# Mutations at an antibody interface with Csx3

The target is the CRISPR-associated protein Csx3 from Cyanobacteriota: MNSGWSVTTPEQFVEAVQEIEAQLVGSLPILINGRGPVWGYGMLLHAAHPSPAIATYDPRLGYVIVQTHDERFQLGKTIHLS

The starting antibody Fv, with its heavy chain (HC) and light chain (LC) each numbered sequentially, is: VH: QVQLQESGPGLVKPSETLSLTCTVSGGSISISDDDWGWIRQPPGKGLEWIGSIYSGGSTDYNPSLKSRVTISVDTSKNQFSLKMNSMTAADTAVYYCAREALTIRPGPIIQLLDYFDYWGQGTLVTVSS VL: QSALTQPPSVSGAPGQRVAISCTGSSANSGGYFNAHWYQQLPRTAPKLLIYGGSNRPSGVPDRFSGSQSGTSASLVITGLQPEDEADYFCQSYDSSTGTLVFGTGTKVTVL

Structure prediction before any mutation:
Amino acid sequence: MNSGWSVTTPEQFVEAVQEIEAQLVGSLPILINGRGPVWGYGMLLHAAHPSPAIATYDPRLGYVIVQTHDERFQLGKTIHLS
Amino acid sequence: QVQLQESGPGLVKPSETLSLTCTVSGGSISISDDDWGWIRQPPGKGLEWIGSIYSGGSTDYNPSLKSRVTISVDTSKNQFSLKMNSMTAADTAVYYCAREALTIRPGPIIQLLDYFDYWGQGTLVTVSS
Amino acid sequence: QSALTQPPSVSGAPGQRVAISCTGSSANSGGYFNAHWYQQLPRTAPKLLIYGGSNRPSGVPDRFSGSQSGTSASLVITGLQPEDEADYFCQSYDSSTGTLVFGTGTKVTVL
């Protein structure tokens, strides 16, 4: 599966997430933005769980930390891009 | 392979309700397993997203139109529909139905991106003044 | 307010390269702007040309390519053909309004 394939169902979304799972590891937070279904965000959050932190984008607030395993990042605080 | 066809009246009087239907055919497609949208284009102008209906029945509408738009699905007929209340001359446009698709773009930021991969041929709706 | 900005028209001779810009803000994309592209031949429905910024669906010639940088996306047509004369629209998502938004459209004329 290459980057840029499309999905239309939850089952296809599972496959899409599996294809990028190797990119969801590392010492840096995972940032997610875009328009998508709530259950799709849930699947991404689940797959990115091993990362130090996960943040999702809000146009008013910026990247809000929604999951963390790292004391540098606090749930509900924001990450700002420079 | 997927084919979409709009149907409905080409002329609507001001203040009345537009009702359009999109019939989906081709392949082994089940309308309830996919996501669908309505987009319009005033003559000689650009495209405007009206709204979408997703697998499972949830809907999302352009905020500028939300108060007068309803999108629904009839799985027994493999159709989805648009109702738009209180039509005015400004609503004269070609109305398209389309299949909505999602892509995940990996990168420094993971992005969820919606687009429309198959379109109907469009139907002109004129609102007489 | 919600439309993405595109030049109204571009032109080129057969065989030449043309480029079409599509501008949104980084706030609408959360730091990285990506667009999809549609071709609309005269009196026809739009057809998906590029999705996710740079991906071509099956059947789209490789002379069509997409790219993005900052708050802008670009569609490039190389080896311009007479049949490429059409309107081209970009499309993205405006997170501040929660809408799928299209560009203002660009007419490509083949000289």

All structures and mutational effects described here come from computational prediction, and none has been measured.

## The HC CDR3 loop and its LC neighbors

HC I110L + LC S95T weakens the modelled interaction. Leucine keeps the backbone hydrogen bonds from HC 110 to target L31 and N33, but its side chain trades target I20 and I30 for I32 and L44, retaining L24. LC T95 rests against target Y57, which serine only grazes. The differently branched leucine may fit this hydrophobic surface less well, although the two effects cannot be separated.

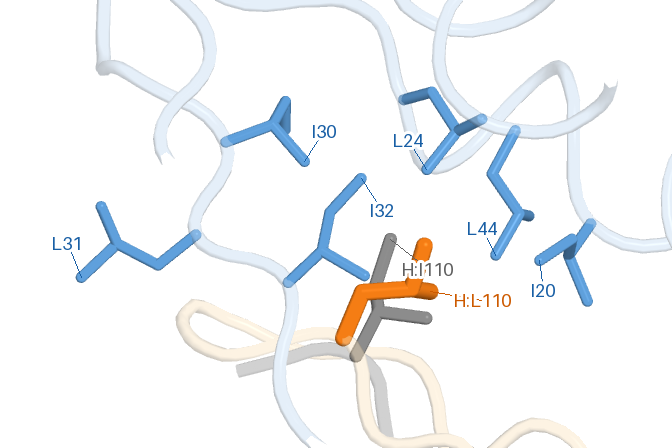
HC I110L near target I20, L24, I30, I32 and L44, with the old side chain gray, the new one orange and target residues blue. The close-ups each come from a single predicted structure, whose polar contacts are dashed; a bond that most other predictions lack is treated as absent in the text.

HC L112H is predicted to be strongly deleterious. In the baseline, leucine lies against target F13, G34, Y41 and L44 while its backbone bonds to N33 and R35. With histidine the complex cannot be placed reliably, suggesting that a polar ring is a poor match for this largely nonpolar pocket.

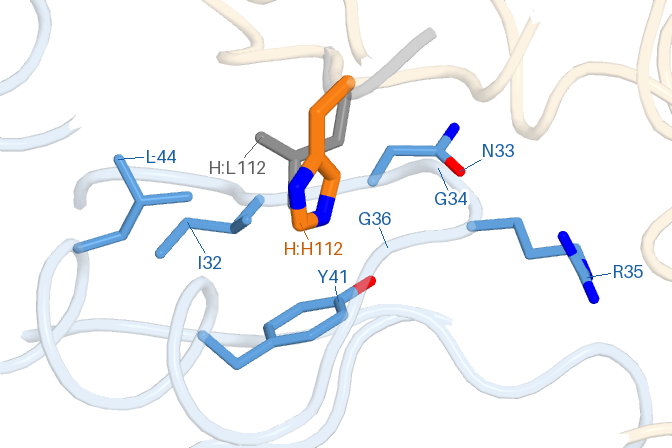
HC L112H among target N33, G34, R35, Y41 and L44.

HC I104P + LC N34G is inferior by the score. Proline retains the isoleucine's contacts with target F13 and A16 and adds I20 and L44, while LC 34 has no persistent target contact in either form. The added packing does not explain the decline, which could reflect altered backbone flexibility in either loop.

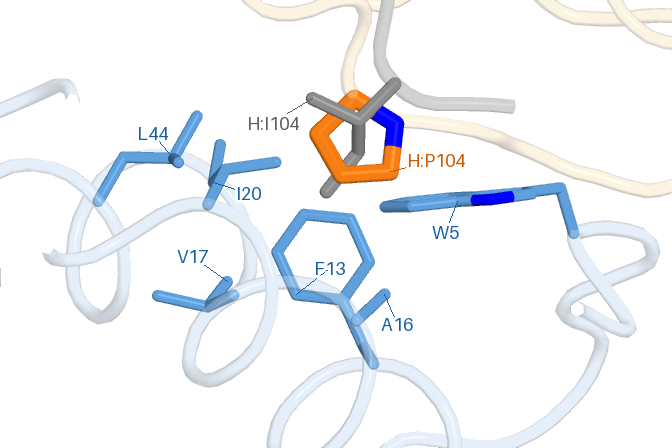
HC I104P beside target F13, A16, I20 and L44.

HC Y115F is predicted to be neutral. Both rings only brush target S6, so the tyrosine hydroxyl appears dispensable. The baseline stays as it is.

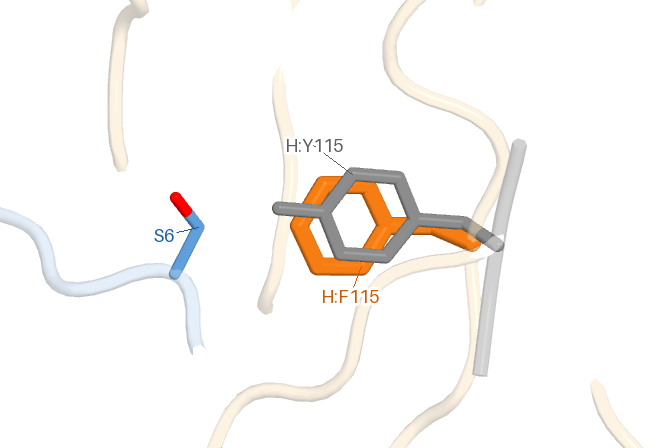
HC Y115F next to target S6.

With HC I104P + LC S95I, the modelled interaction gets weaker. Proline again extends the contacts of HC 104 to target I20, and LC I95 settles against target Y57 and P59. Both variants containing HC I104P lose ground despite extra contacts. Proline's constraint on the loop is therefore a plausible cause, though it is never tested alone.

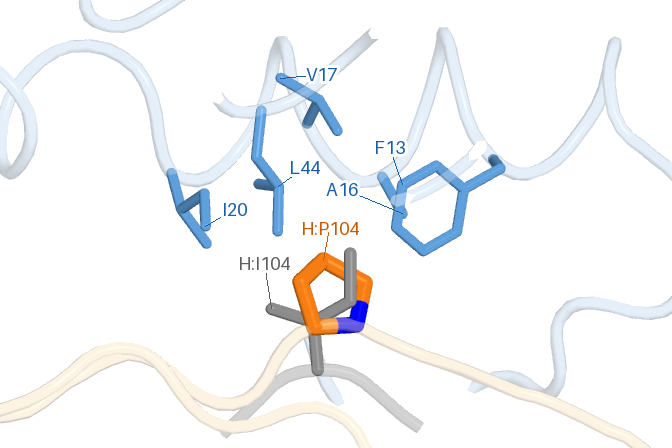
HC I104P with target F13, A16 and I20.

## Contacts around target T8, Q23 and the L31–R35 segment

HC D34Q + HC P106R strengthens the modelled interaction and becomes the baseline. At HC 34, a hydrogen bond to target T8 gives way to packing on the same residue. Arginine at HC 106 keeps the contact with target Q23 but loosens that with I20.

Nearby, HC D33 meets target P10 and HC D35 forms a salt bridge with target R35, while HC Y54 loses its hydrogen bond to that arginine. The gain may come from this rearrangement or from freeing the CDR3 backbone of a proline, and neither mutation can be credited alone.

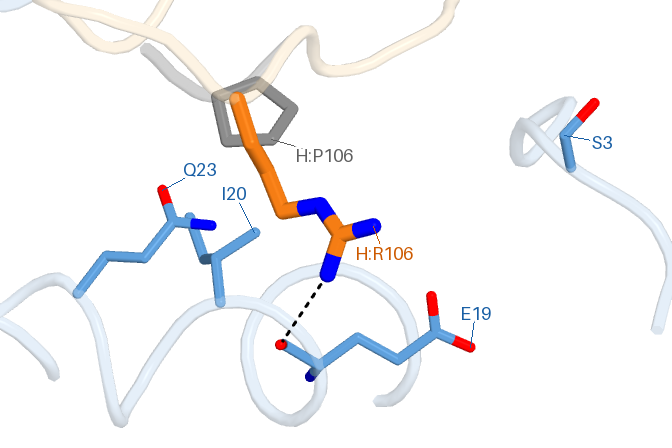
HC P106R near target S3, E19, I20 and Q23.

HC R106P + HC I110G is far inferior by the score and yields no dependable binding geometry. In the baseline, HC I110 contacts target I20, I32 and L44, and its backbone pairs with the strand at L31 and N33. Proline at HC 106 is compatible with the starting complex, so suspicion falls mainly on glycine, which removes a hydrophobic side chain and favors strand geometry much less.

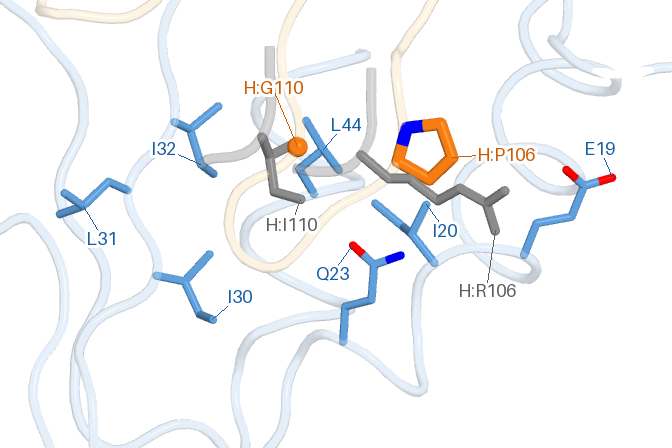
HC I110G + HC R106P laid onto the baseline pose, with target I20, Q23, L31, I32 and L44.

HC L112N + LC Y51F makes the modelled interaction much weaker. Asparagine preserves the backbone bonds to target N33 and R35 and still reaches Y41 and L44, but loses F13, G34 and G36. LC F51 packs more closely than tyrosine along target G4 to S6, and the recently gained contacts of HC D33, Q34 and D35 disappear. Given the histidine result, a polar group in the HC 112 pocket is the likelier liability.

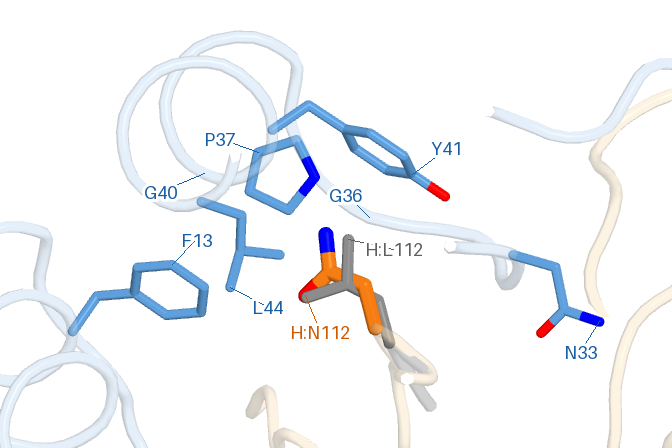
HC L112N amid target F13, N33, G36, Y41 and L44.

For LC G30E + LC Y93G, the predicted effect is severely deleterious. Glutamate at LC 30 touches target Y57 but forfeits the backbone hydrogen bond to Y63. Glycine at LC 93 removes the ring that covers target G34 and R35, and HC D33, Q34 and D35 again lose their contacts. Either a disturbed turn or the missing aromatic surface could account for the drop.

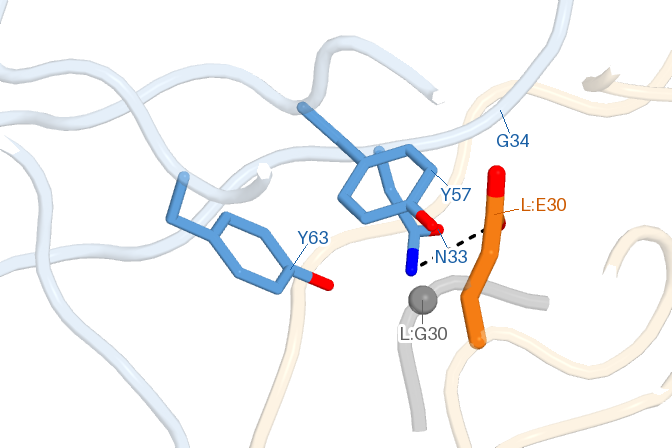
LC G30E near target N33, Y57 and Y63.

HC I110G + LC S29T ranks far below the baseline by the score. The variant has no trustworthy pose in which to assess the HC 110 strand pairing or the backbone bond from LC 29 to target N33. Serine to threonine is a modest change, so the recurring glycine is the more probable cause.

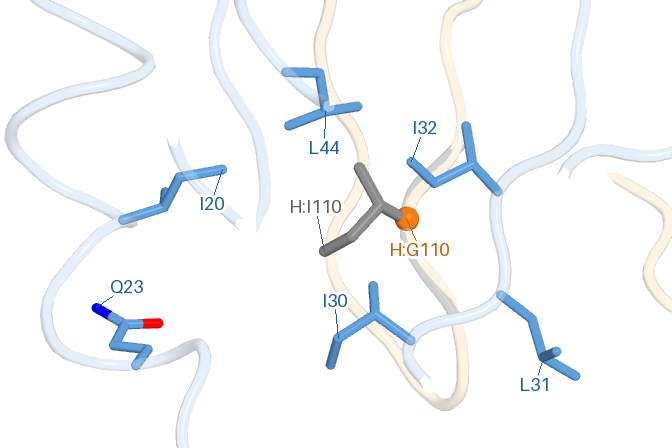
HC I110G with target I20, L31, I32 and L44.

## Positions near target R35 and Y57

HC D114N + LC N28Y is predicted to be beneficial, and both mutations are carried forward. Asparagine gives up the aspartate's salt bridge with target R35 but stays packed against it and hydrogen bonds to its backbone. Other acidic HC residues already surround that arginine, so a neutral amide may relieve charge crowding. LC 28 has no lasting target contact before or after, but an indirect contribution cannot be excluded.

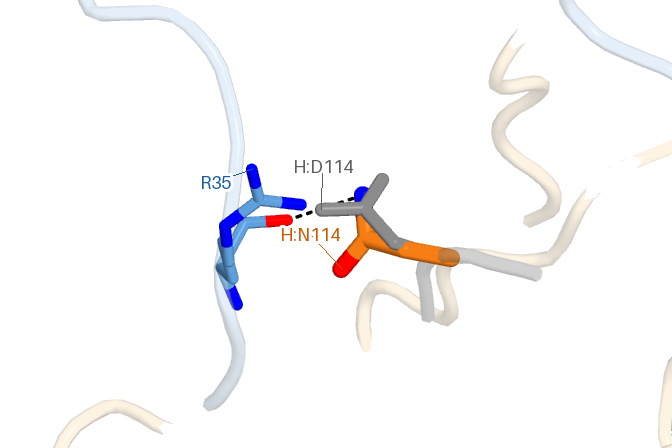
HC D114N beside target R35.

LC S95T + LC L100T leaves the modelled interaction essentially unchanged and is not retained. LC 95 goes from packing on target Y57 to lightly touching N33, Y57 and P59. LC 100 loses its contact with target R35, and the HC D60 salt bridge to R35 also lapses. Some contacts around this arginine thus appear expendable.

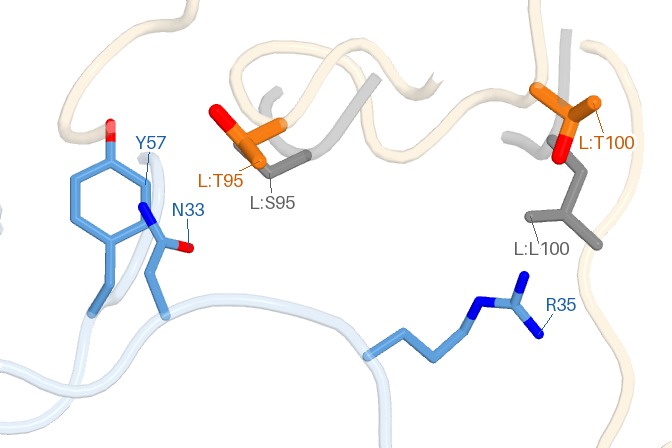
LC S95T + LC L100T with target N33, R35 and Y57.

## The target's N-terminal strand

HC T103F is superior by the score and joins the baseline. Threonine hydrogen bonds to the backbone of target W5, whereas phenylalanine spreads across S3, G4 and W5. The adjacent HC I104 gains a backbone-to-backbone bond with target W5 and packs on W5 and V7, while HC R106 and I110 leave target I20. The gain belongs to this single mutation, probably because the ring covers the flat surface at target G4 and helps the loop pair with the strand.

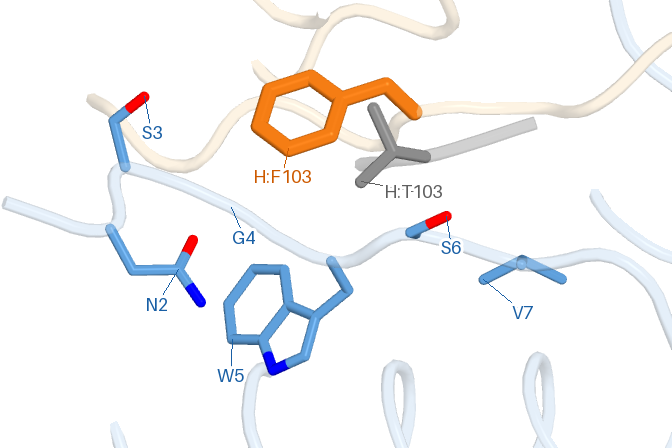
HC T103F along target S3, G4, W5 and V7.

HC D117P has a neutral predicted effect. Proline drops the aspartate's marginal contact with target T8, and HC R99 forms a hydrogen bond to T8. The HC E100 salt bridge and the HC N114 backbone contact with target R35 are lost without evident net cost. The baseline is kept.

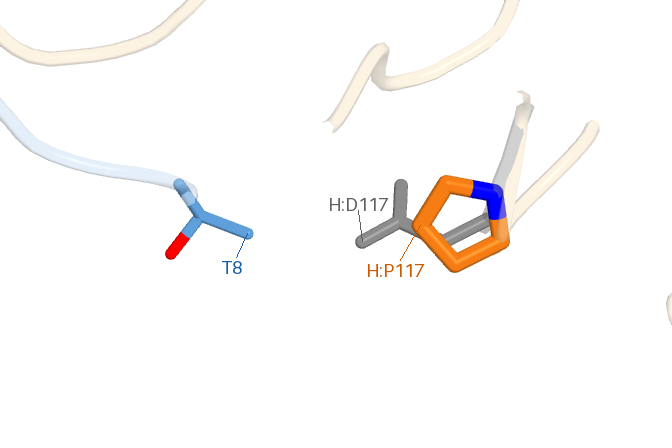
HC D117P near target T8.

With HC R99S, the modelled interaction is about as strong as before, and the mutation is not adopted. Arginine only skims target T8, and serine makes no consistent contact. HC L112 and N114 lose contacts with target R35, while LC Y93 gains one with target G34. The long, charged side chain seems to contribute little.

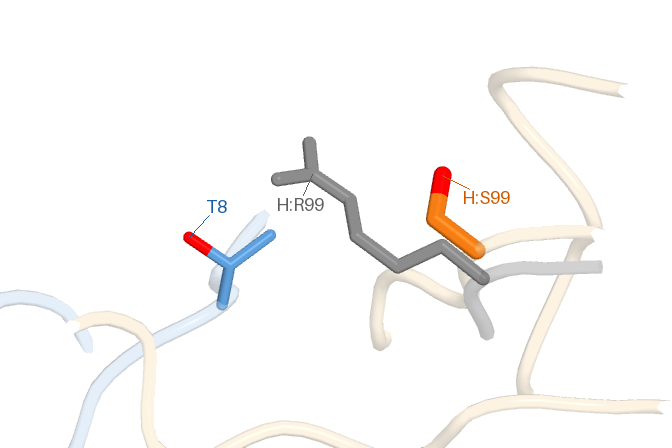
HC R99S near target T8.

## The paired strands and the Y41/L44 pocket

HC F103T + HC I110G greatly weakens the modelled interaction, leaving the pose uncertain. The reversion removes the ring from target S3 to W5, but earlier baselines form a complex with threonine there. All three variants with HC I110G lack a reliable pose, although each carries another mutation. In this baseline HC I110 contributes mainly backbone bonds to target L31 and N33, so its role may be to hold strand geometry as much as to pack.

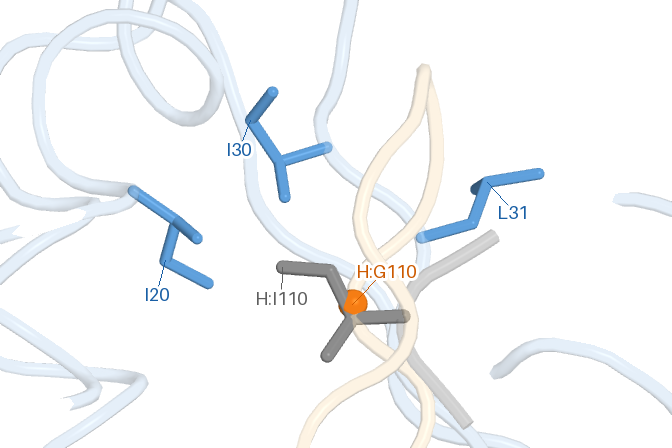
HC I110G beside target I20, I30 and L31.

HC L112D + LC N55D is predicted to be highly deleterious. Aspartate at HC 112 keeps the backbone bond to target N33 and adds hydrogen bonds to the backbone of R35 and G36, but it abandons Y41 and L44. LC D55 gains a hydrogen bond to target S3, while HC F103 loses target W5 and HC E100 loses its salt bridge. The new bonds evidently do not compensate. As with histidine and asparagine, the likely problem is a polar group at a site suited to a hydrophobic one.

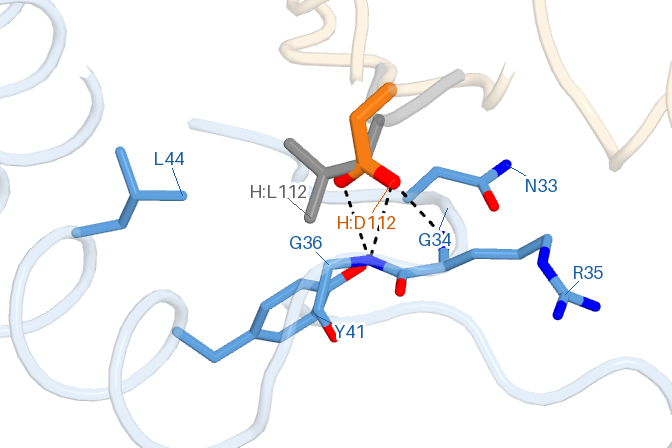
HC L112D among target N33, R35, G36, Y41 and L44.

LC G31A is comparable to the baseline by the score. The added methyl group firms up a faint contact with target N33, while HC F103 loses target S3 and HC N114 loses its bond to the target R35 backbone. There appears to be room for alanine but no advantage, and glycine remains.

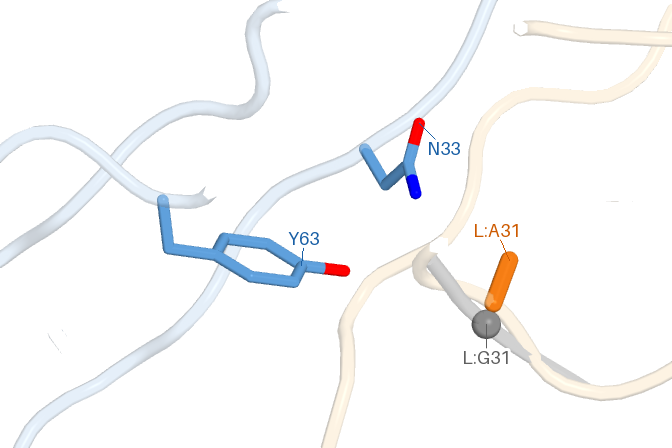
LC G31A next to target N33 and Y63.

## What the predictions favor for Csx3

The best design carries HC D34Q + HC T103F + HC P106R + HC D114N + LC N28Y. It is far superior to the start by the score, and its interface is predicted with confidence.

Its sequence is: VH: QVQLQESGPGLVKPSETLSLTCTVSGGSISISDQDWGWIRQPPGKGLEWIGSIYSGGSTDYNPSLKSRVTISVDTSKNQFSLKMNSMTAADTAVYYCAREALFIRRGPIIQLLNYFDYWGQGTLVTVSS VL: QSALTQPPSVSGAPGQRVAISCTGSSAYSGGYFNAHWYQQLPRTAPKLLIYGGSNRPSGVPDRFSGSQSGTSASLVITGLQPEDEADYFCQSYDSSTGTLVFGTGTKVTVL

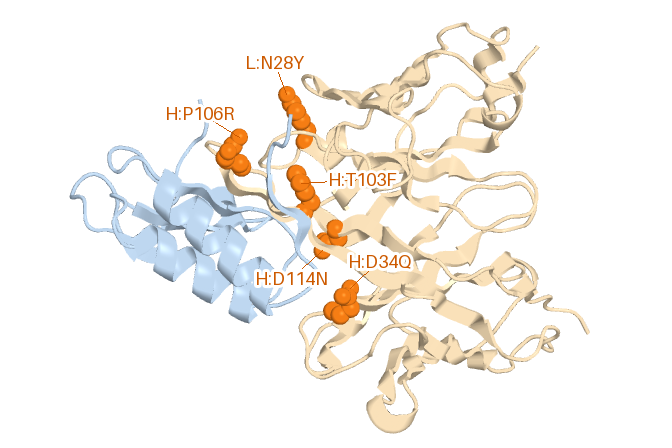
The whole final complex, with the target pale blue, the binder pale orange and side chains that differ from the start as orange spheres.

The predictions favor an HC CDR3 that pairs its backbone with two target strands. HC L102, I104 and R106 bond to target V7, W5 and S3, while HC I110 and L112 bond to target L31 and N33. The preferred side chains are an aromatic ring at HC 103 over target S3 to W5, isoleucine at HC 104 and 110, and leucine at HC 112 against target Y41 and L44. HC L102 and I104 also cover target V7 and F13.

Around target R35, the best design combines acidic HC D60 and E100 with a neutral amide at HC 114 and the ring of LC Y93, although individual salt bridges can lapse at little predicted cost. LC G30 supplies backbone bonds to target N33 and Y63. HC Q34, HC R106, HC N114 and LC Y28 are supported only as members of their pairs, and HC 99, 115 and 117 and LC 31 tolerate the substitutions tried.

The clearest things to avoid are polar or charged residues at HC 112 and glycine at HC 110. Proline at HC 104 and the combination LC G30E + LC Y93G are also disfavored. Extra peripheral contacts are not predicted to make up for disturbing the strand pairing or the hydrophobic pocket.